# Mutating a minibinder against a glutathione S-transferase

The binder covered a mixed surface of helices and loops on a glutathione S-transferase from a hydrothermal vent metagenome. Aromatic and aliphatic side chains lay there among acidic and basic ones, along with exposed backbone groups. The starting design, a 76-residue minibinder, met this surface mainly with its third strand, the following loop and its second helix.

Target sequence: MINLYTNSDSPNAQKIAIMLAETKLPANLVNIDLTGQVAAPVEFTALSPKGSVPAIVDTKTGIKLFESTAILLYLAKKSDMLMPSDSAKQAEVMEWLMFEASRIAPSAGAWFNFKVIAPNERGDGLAYHASELEQAAVIINQRLENREYICDNFSVVDVALYPWVYFLTEFVGLSKVKLPHLMHWAENLAQRESVIRGCENHLNVKAA

Starting binder sequence: MEEVLRRFEEMQEEMKEKGARVEKRYDEEEGRYVFILKMNGEVVNVLSISRFQKRNLRMVASYFIRVVNQYKKESR

Backbone model:
Amino acid sequence: MINLYTNSDSPNAQKIAIMLAETKLPANLVNIDLTGQVAAPVEFTALSPKGSVPAIVDTKTGIKLFESTAILLYLAKKSDMLMPSDSAKQAEVMEWLMFEASRIAPSAGAWFNFKVIAPNERGDGLAYHASELEQAAVIINQRLENREYICDNFSVVDVALYPWVYFLTEFVGLSKVKLPHLMHWAENLAQRESVIRGCENHLNVKAA
Amino acid sequence: MEEVLRRFEEMQEEMKEKGARVEKRYDEEEGRYVFILKMNGEVVNVLSISRFQKRNLRMVASYFIRVVNQYKKESR
Repeated sequence: MINLYTNSDSPNAQKIAIMLAETKLPANLVNIDLTGQVAAPVEFTALSPKGSVPAIVDTKTGIKLFESTAILLYLAKKSDMLMPSDSAKQAEVMEWLMFEASRIAPSAGAWFNFKVIAPNERGDGLAYHASELEQAAVIINQRLENREYICDNFSVVDVALYPWVYFLTEFVGLSKVKLPHLMHWAENLAQRESVIRGCENHLNVKAA
Repeated sequence: MEEVLRRFEEMQEEMKEKGARVEKRYDEEEGRYVFILKMNGEVVNVLSISRFQKRNLRMVASYFIRVVNQYKKESR
């Protein structure tokens, strides 16, 4: 059983909800309040150093993880899914996975902090991170020209990147017209049964 | 009339219970719905979304709750 500590507002946590739906690993989703109105469970604060989601406990192995990318890799290995077996193809998956983890997720977090959490301002910081996110989105859009997935097959990279499309286009405000390959890819993924189910589970998690 | 408008009104009531006010307008130049959060007569945050949908409103509400909680801590 995978206990996933999550919140419907977190694109990072959504990656794991999609991954769990794709791999069909038995899972229990535990809501963590990010608004400050409800105290987090003691077991969550012990395993998540910054108090952020996602975090998991694998009750079968006793393994506890935080960091969405590490969790994706752990679940891919556990399920033998969404990771190619060929070493060169694994390296390609890893490079794009690290691109998400180092270029997208940190700037999305910083943008959110300057926009929502500490808006007193931010001035150049908000614009800087919006620009970084736009550049990253353009790079992904170019990668997806004439490709169904980021790599050869649907992989952990697609799972890691998919949740950001909503955040980037609906809140950051990146132009969908300027990102046609990214949008086409997202529309195709939205039709996958596992993506539909993972996103529904993510959006419908109840308060703990 | 619409489920989405009902959801917006629910958000306004929730924010009012927390001592805040939410106003909505449409920005025609950007093609976006703009939500303005006020506390004590001051604008304390502004968020915008491209589509007026329940999922987007839920996110706006959740974000505004965080802003309200932070505002109250800092005014202490």

Every binding call here rests on computed assessments of predicted structures, not on measurement. Each round mutated the template, meaning the best binder so far, and was compared with it.

## Round 1: L47→Y and I65→L

Binder L47, on strand 3, rested against target K115, while I65, on helix 2, lay against target T35 and Q37. From what the model said, the pair likely diminished binding greatly, and the template stayed. The variant had no reliable placement on the target. A bulky tyrosine may have crowded the strand, or leucine's different branching may have fitted poorly, but the two effects could not be separated.

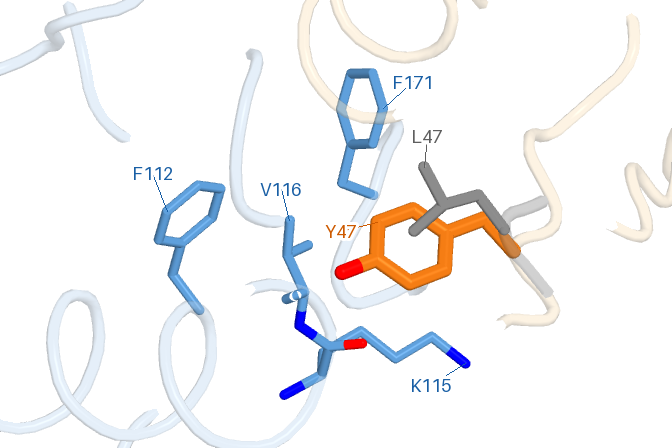
L47→Y is overlaid on the template's pose near target F112, K115, V116 and F171, with the old side chain gray, the new one orange and target residues blue. Throughout, dashed lines are the polar contacts of just the one model drawn; the discussion ignores those that don't recur across predictions.

## Round 2: R55→Y

Binder R55, on helix 2, lay against target Y166 and L203. Given this mutation, the model expected diminished binding, so arginine stayed. Tyrosine reached the same partners, but binder M59 lost contact with target Y166. A rigid ring may have accommodated the neighboring packing less well than arginine's flexible chain.

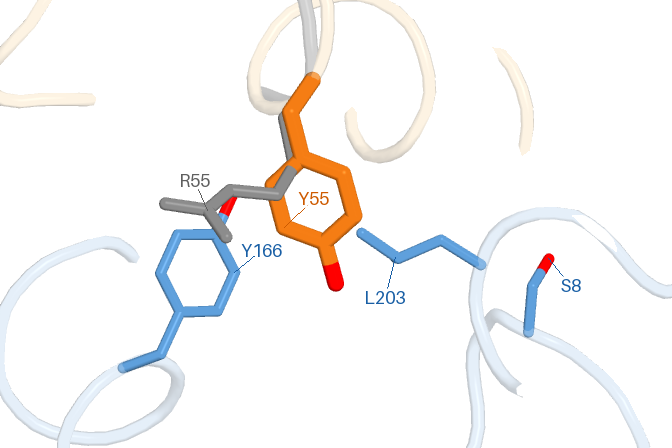
R55→Y is shown with target S8, Y166 and L203.

## Round 3: E74→R

Binder E74, late in helix 2, had no consistent contact with the target. The charge reversal was evaluated for its effect on binding, and the predicted call was neutral. Arginine found no lasting partner either, which probably explained the result, although binder Q70 now met target I117. The template was unchanged.

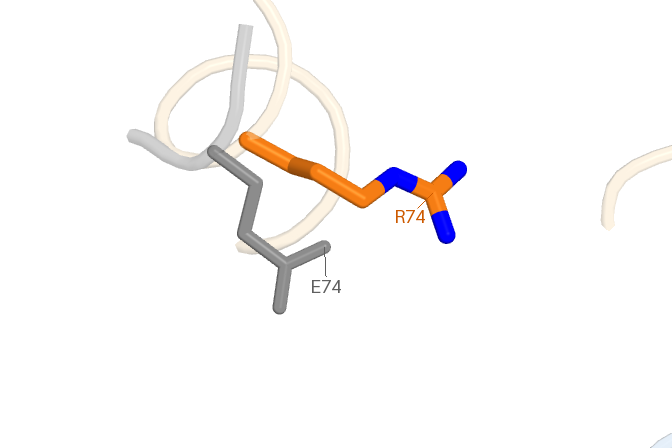
E74→R is shown with no target residue close enough to draw.

## Round 4: V67→A

Binder V67, on helix 2, sat against target V116. Once this mutation was made, the predicted interaction was strengthened, and the variant became the template. Alanine only grazed target V116, while binder Q70 gained contact with target I117. The smaller side chain may have let the helix settle more comfortably, and alanine also favors helices more than β-branched valine does.

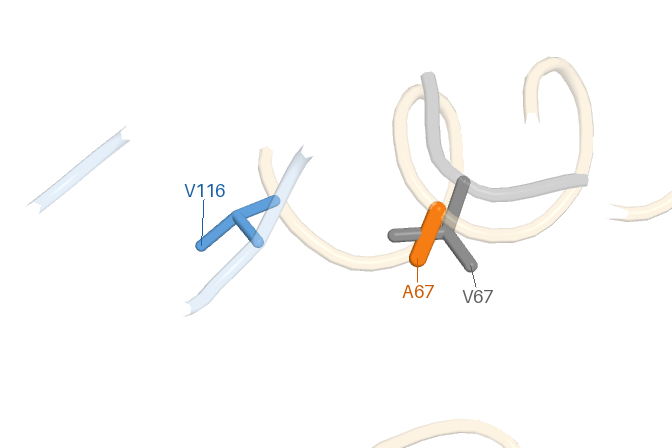
V67→A is shown beside target V116.

## Round 5: K24→R

Binder K24, on strand 1, made no lasting contact with the target. The predicted outcome for engagement was essentially no change, and lysine stayed. Arginine also remained out of contact, so an exchange that kept the charge probably had little to act on. Elsewhere, binder R51 came near the similarly charged target K176.

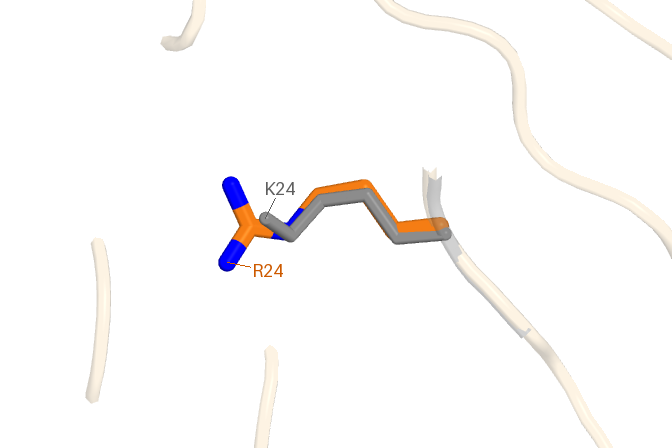
K24→R is shown with no target residue in drawing range.

## Round 6: N45→D and R58→F

Binder N45, on strand 3, hydrogen-bonded to the backbone of target K115, and R58, on helix 2, hydrogen-bonded to target S8. According to the model, the pair likely weakened binding severely, and neither mutation was kept. No dependable complex emerged. Aspartate lacks asparagine's amide donor and phenylalanine has no polar group, so either could have broken a hydrogen bond.

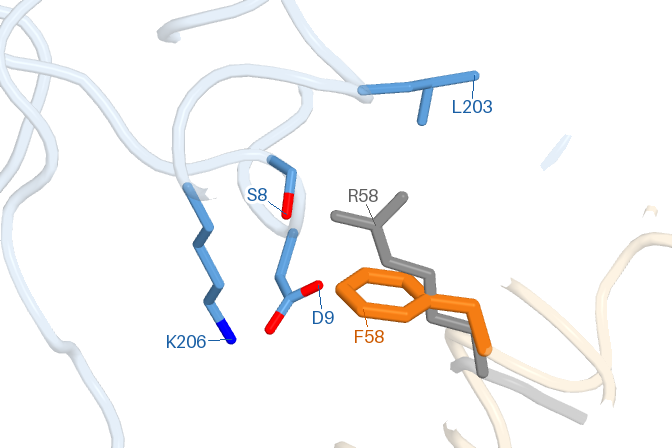
R58→F is overlaid on the template's pose near target S8, D9, L203 and K206.

## Round 7: N45→D and S62→T

Binder N45 again began with its bond to the target K115 backbone, while S62, on helix 2, hydrogen-bonded to target D9. Given these mutations, the model expected greatly diminished binding, and the template stood. The binder's position was again uncertain. N45→D was common to this round and the last, which made it a suspect, since a carboxylate cannot donate to a backbone carbonyl. It was never tested alone, however, and threonine's branching could also have disturbed the helix.

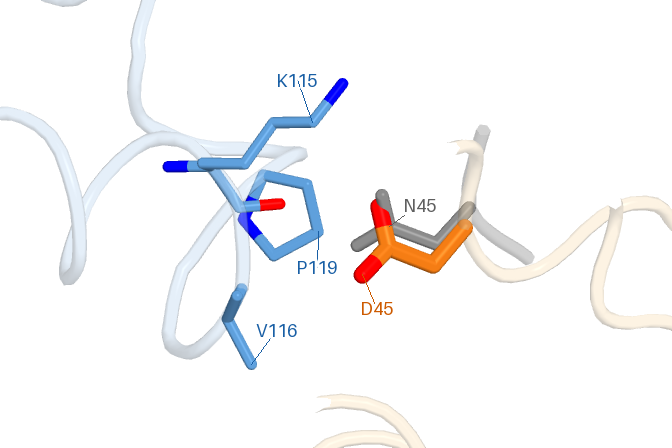
N45→D is shown with target K115, V116 and P119.

## Round 8: V60→Y and N69→D

On helix 2, binder V60 touched target F171 and N69 hydrogen-bonded to the backbone of target T35. The pair was evaluated, and the predicted call was strongly unfavorable, leaving the template in place. The model could not settle on a bound arrangement. Tyrosine may have been too large for valine's space, or aspartate may have failed to replace the amide's hydrogen bond.

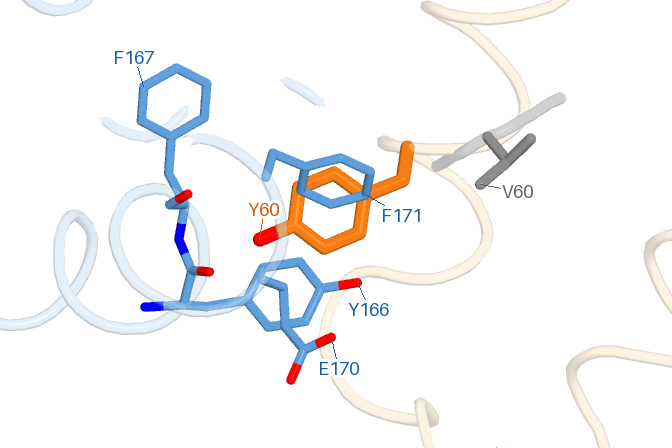
V60→Y is overlaid on the template's pose near target Y166, F167, E170 and F171.

## Round 9: I49→T and E74→R

Binder I49, on strand 3, lay against target F171, and in this template E74 sat near another acid, target E121. Once both mutations were made, the predicted interaction was strengthened, and both were carried forward.

Threonine kept the contact with target F171, and R74 brushed target I117 and P119. Hydrogen bonds formed from the backbones of binder R51 and N56 to target E170 and Y166, respectively, and from binder R66 to the target L34 backbone. Those from binder R58 to target S8 and binder S62 to target D9 disappeared.

Threonine may have suited a strand position near both a ring and an acid, while arginine may have relieved charge repulsion. E74→R had been neutral in round 3, but on a different template, so neither mutation could take sole credit.

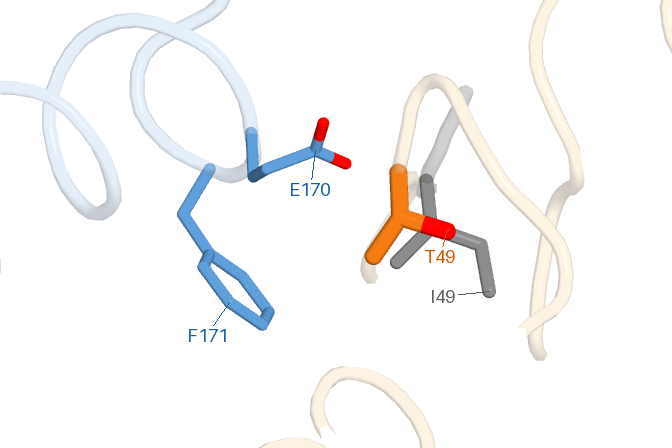
I49→T is shown with target E170 and F171.

## Round 10: S50→A and Q70→A

Binder S50, in the loop after strand 3, hydrogen-bonded to target E170 through both backbone and side chain. Q70, on helix 2, touched target I117. The predicted outcome for engagement was an improvement, and the double mutant became the template.

A50 held target E170 through its backbone, including a main-chain to main-chain bond, and A70 still met target I117. Binder R74 gained a hydrogen bond to the target I117 backbone, and binder S62 recovered its bond to target D9. Binder N56 lost its backbone bond to target Y166, and binder R66 lost its contacts with target L34 and I117. Smaller side chains may have allowed a closer approach to the target's backbone, though their separate contributions were unknown.

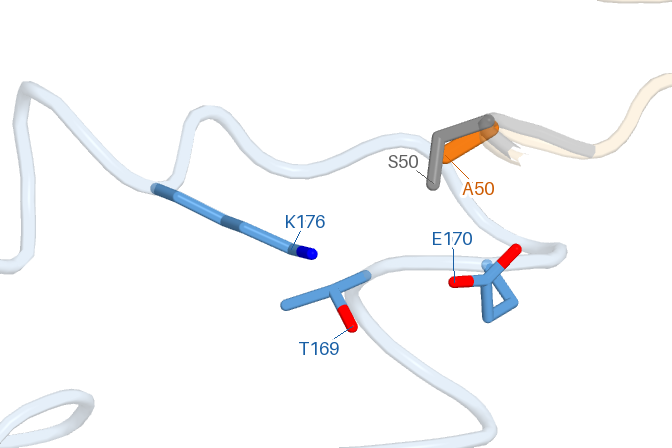
S50→A is shown with target T169, E170 and K176.

## Round 11: R32→M and Q53→T

Binder R32, on strand 2, hydrogen-bonded to the backbone of target E170, whereas loop residue Q53 had no regular partner. From what the model said, the pair likely diminished binding, and it was dropped. M32 only skimmed target E170 and G173, and T53 grazed target Y166. Binder N56 gained contact with target F171, but binder A50 lost a backbone bond to target E170 and binder M59 left target D9. Weaker hydrogen bonding around target E170 was a plausible cause.

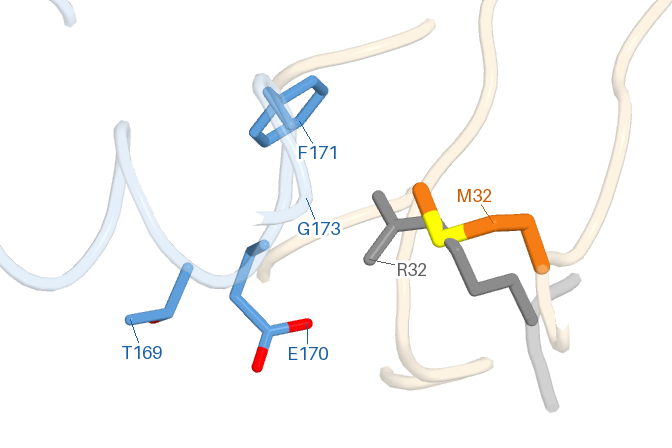
R32→M is shown with target T169, E170, F171 and G173.

## Round 12: A70→L

Binder A70 sat against target I117. Given leucine there, the model expected diminished binding, so alanine stayed. Leucine still touched target I117, but binder R74 lost its bond to that residue's backbone. New bonds from binder R32 to the target F171 backbone and from the binder R55 backbone to target Y166 apparently did not compensate. The larger side chain may have held the helix end away from the target.

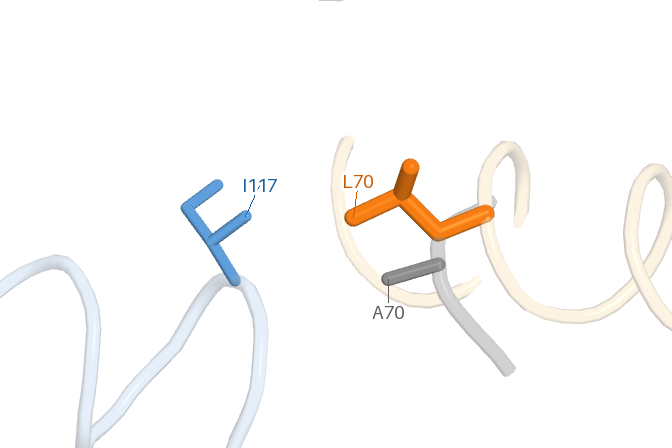
A70→L is shown beside target I117.

## Round 13: R32→M and R76→Q

Binder R32 bonded to the target E170 backbone, and the terminal R76 had no persistent contact. The pair was evaluated, and the predicted call was unfavorable, so the template remained. M32 made only glancing contact with target E170 and G173, and Q76 found no partner. The backbones of binder R55 and N56 gained bonds to target Y166, and binder R66 met target I117. With position 76 out of contact, losing R32 seemed the likelier cause.

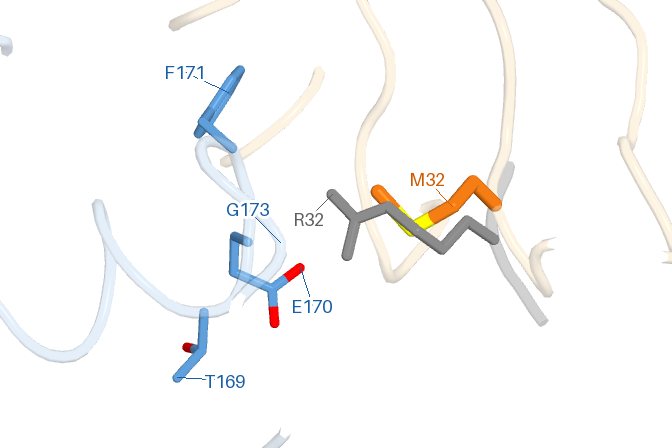
R32→M is shown near target T169, E170, F171 and G173.

## Round 14: T49→R and R55→E

Binder T49 rested on target F171, and R55 on target Y166 and L203. Once these mutations were made, the predicted interaction was severely undermined, and neither was retained. No trustworthy placement was found. Arginine may have overfilled a site that had accepted isoleucine and threonine. Alternatively, glutamate may have packed poorly while bringing negative charge toward the region around target E170.

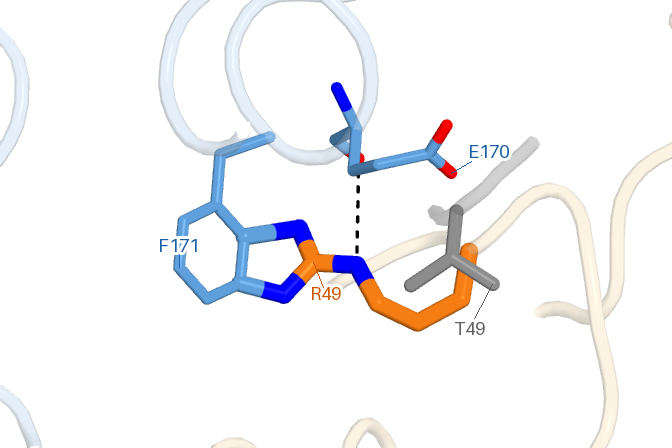
T49→R is shown with target E170 and F171.

## Round 15: R32→M

Binder R32, with its bond to the target E170 backbone, was now mutated alone. The predicted outcome for engagement was a large loss, and arginine stayed. Methionine brushed target E170, F171 and G173, and binder R74 lost its bond to target I117. Binder N56 gained a backbone bond to target Y166, and binder R66 reached target I117.

This round isolated the cost of R32→M, probably because methionine offers reach without arginine's hydrogen-bond donors. The contacts did not explain why the paired versions had suffered less.

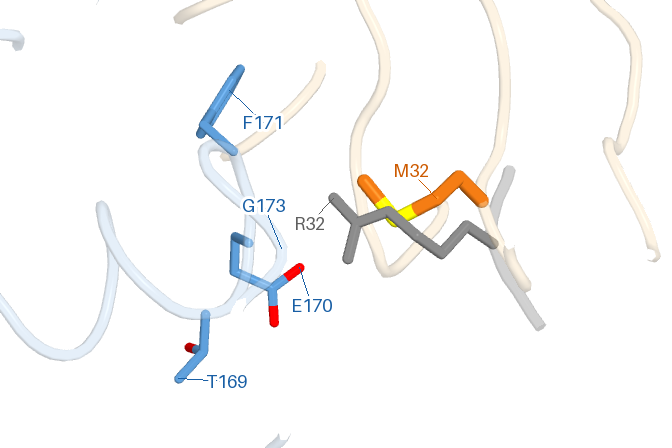
R32→M is shown beside target T169, E170, F171 and G173.

## Round 16: V60→L and R66→M

On helix 2, binder V60 touched target F171, and R66 lay against target T35 and F112. According to the model, the pair likely had no real effect on binding, and the template was kept. L60 maintained the contact with target F171, while M66 kept arginine's partners and added target L34. R66 had formed a salt bridge with target D9 in the starting design but no longer did, so a long nonpolar chain could plausibly stand in.

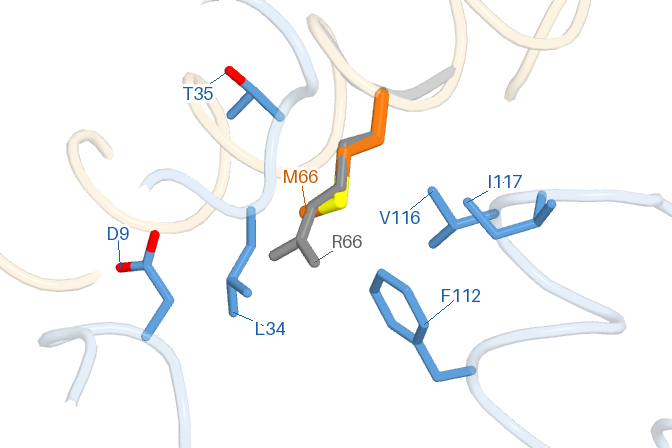
R66→M is shown with target D9, L34, T35, F112, V116 and I117.

## Round 17: Q53→T and R66→M

Binder Q53 had no steady partner, and R66 rested on target T35 and F112. Given this pair, the model expected essentially unaltered binding, and the template stayed. T53 grazed target Y166, and M66 touched target L34, T35, F112 and I117. Binder R55 reached target C199, binder N56 met target F171, and binder R58 bonded to the target S8 backbone. Binder R51 moved away from target K176, while binder M59 lost target Y166. These shifts may have roughly cancelled.

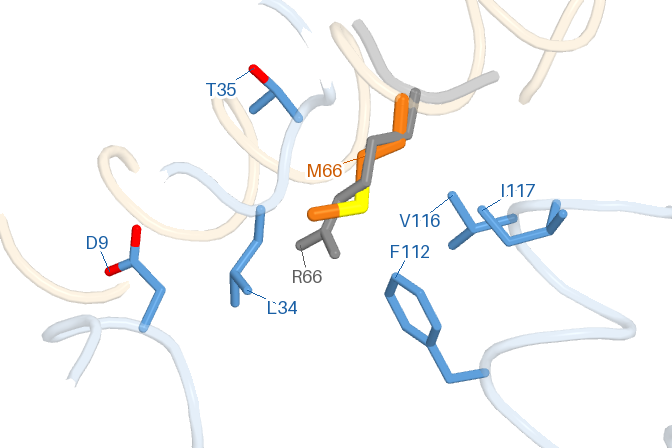
R66→M is shown near target D9, L34, T35, F112, V116 and I117.

## The best design

The best design came from round 10 and carried I49→T, S50→A, V67→A, Q70→A and E74→R. It was predicted to bind far better than the starting design, with a confidently modelled interface.

Final binder sequence: MEEVLRRFEEMQEEMKEKGARVEKRYDEEEGRYVFILKMNGEVVNVLSTARFQKRNLRMVASYFIRAVNAYKKRSR

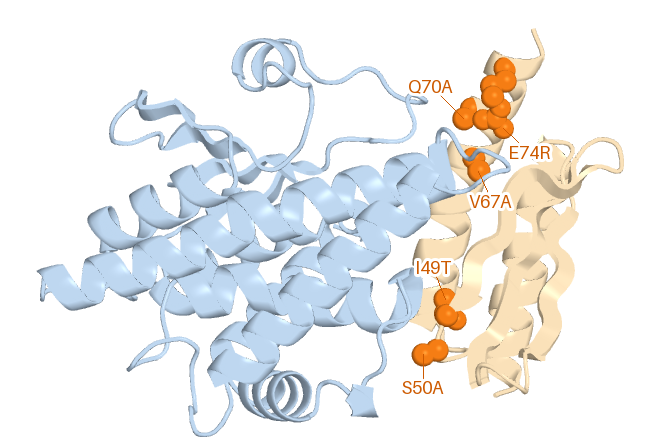
The final complex is shown with the target pale blue, the binder pale orange and side chains that differ from the start as orange spheres.

## What this target wants from a binder

The predictions favored hydrogen bonding around target E170. Binder R32 bonded to its backbone and had the clearest support from a single mutation. The backbones of binder A50 and R51 also engaged it, as did a salt bridge from R51 and the amide of N56.

Target Y166, F171 and F112 offered an aromatic surface for binder T49, R55, M59, V60, Y63 and R66. The predictions preferred flexible arginine to tyrosine at binder position 55. In paired mutations, they accepted threonine at 49, leucine at 60 and methionine at 66. Near target V116 and I117, they favored small side chains, with alanine beating valine at binder position 67 and leucine at 70.

Polar contacts secured the edges of the modelled interface. Binder N45 and V46 bonded to target K115, binder S62 to target D9, and binder N69 and R74 to the backbones of target T35 and I117, respectively.

The predictions argued against methionine at binder position 32 and added bulk at 67 or 70. Acids at 45, 55 or 69, aromatics at 47, 58 or 60, and arginine at 49 also warranted caution, although each appeared only in pairs with large predicted losses and could not be blamed individually.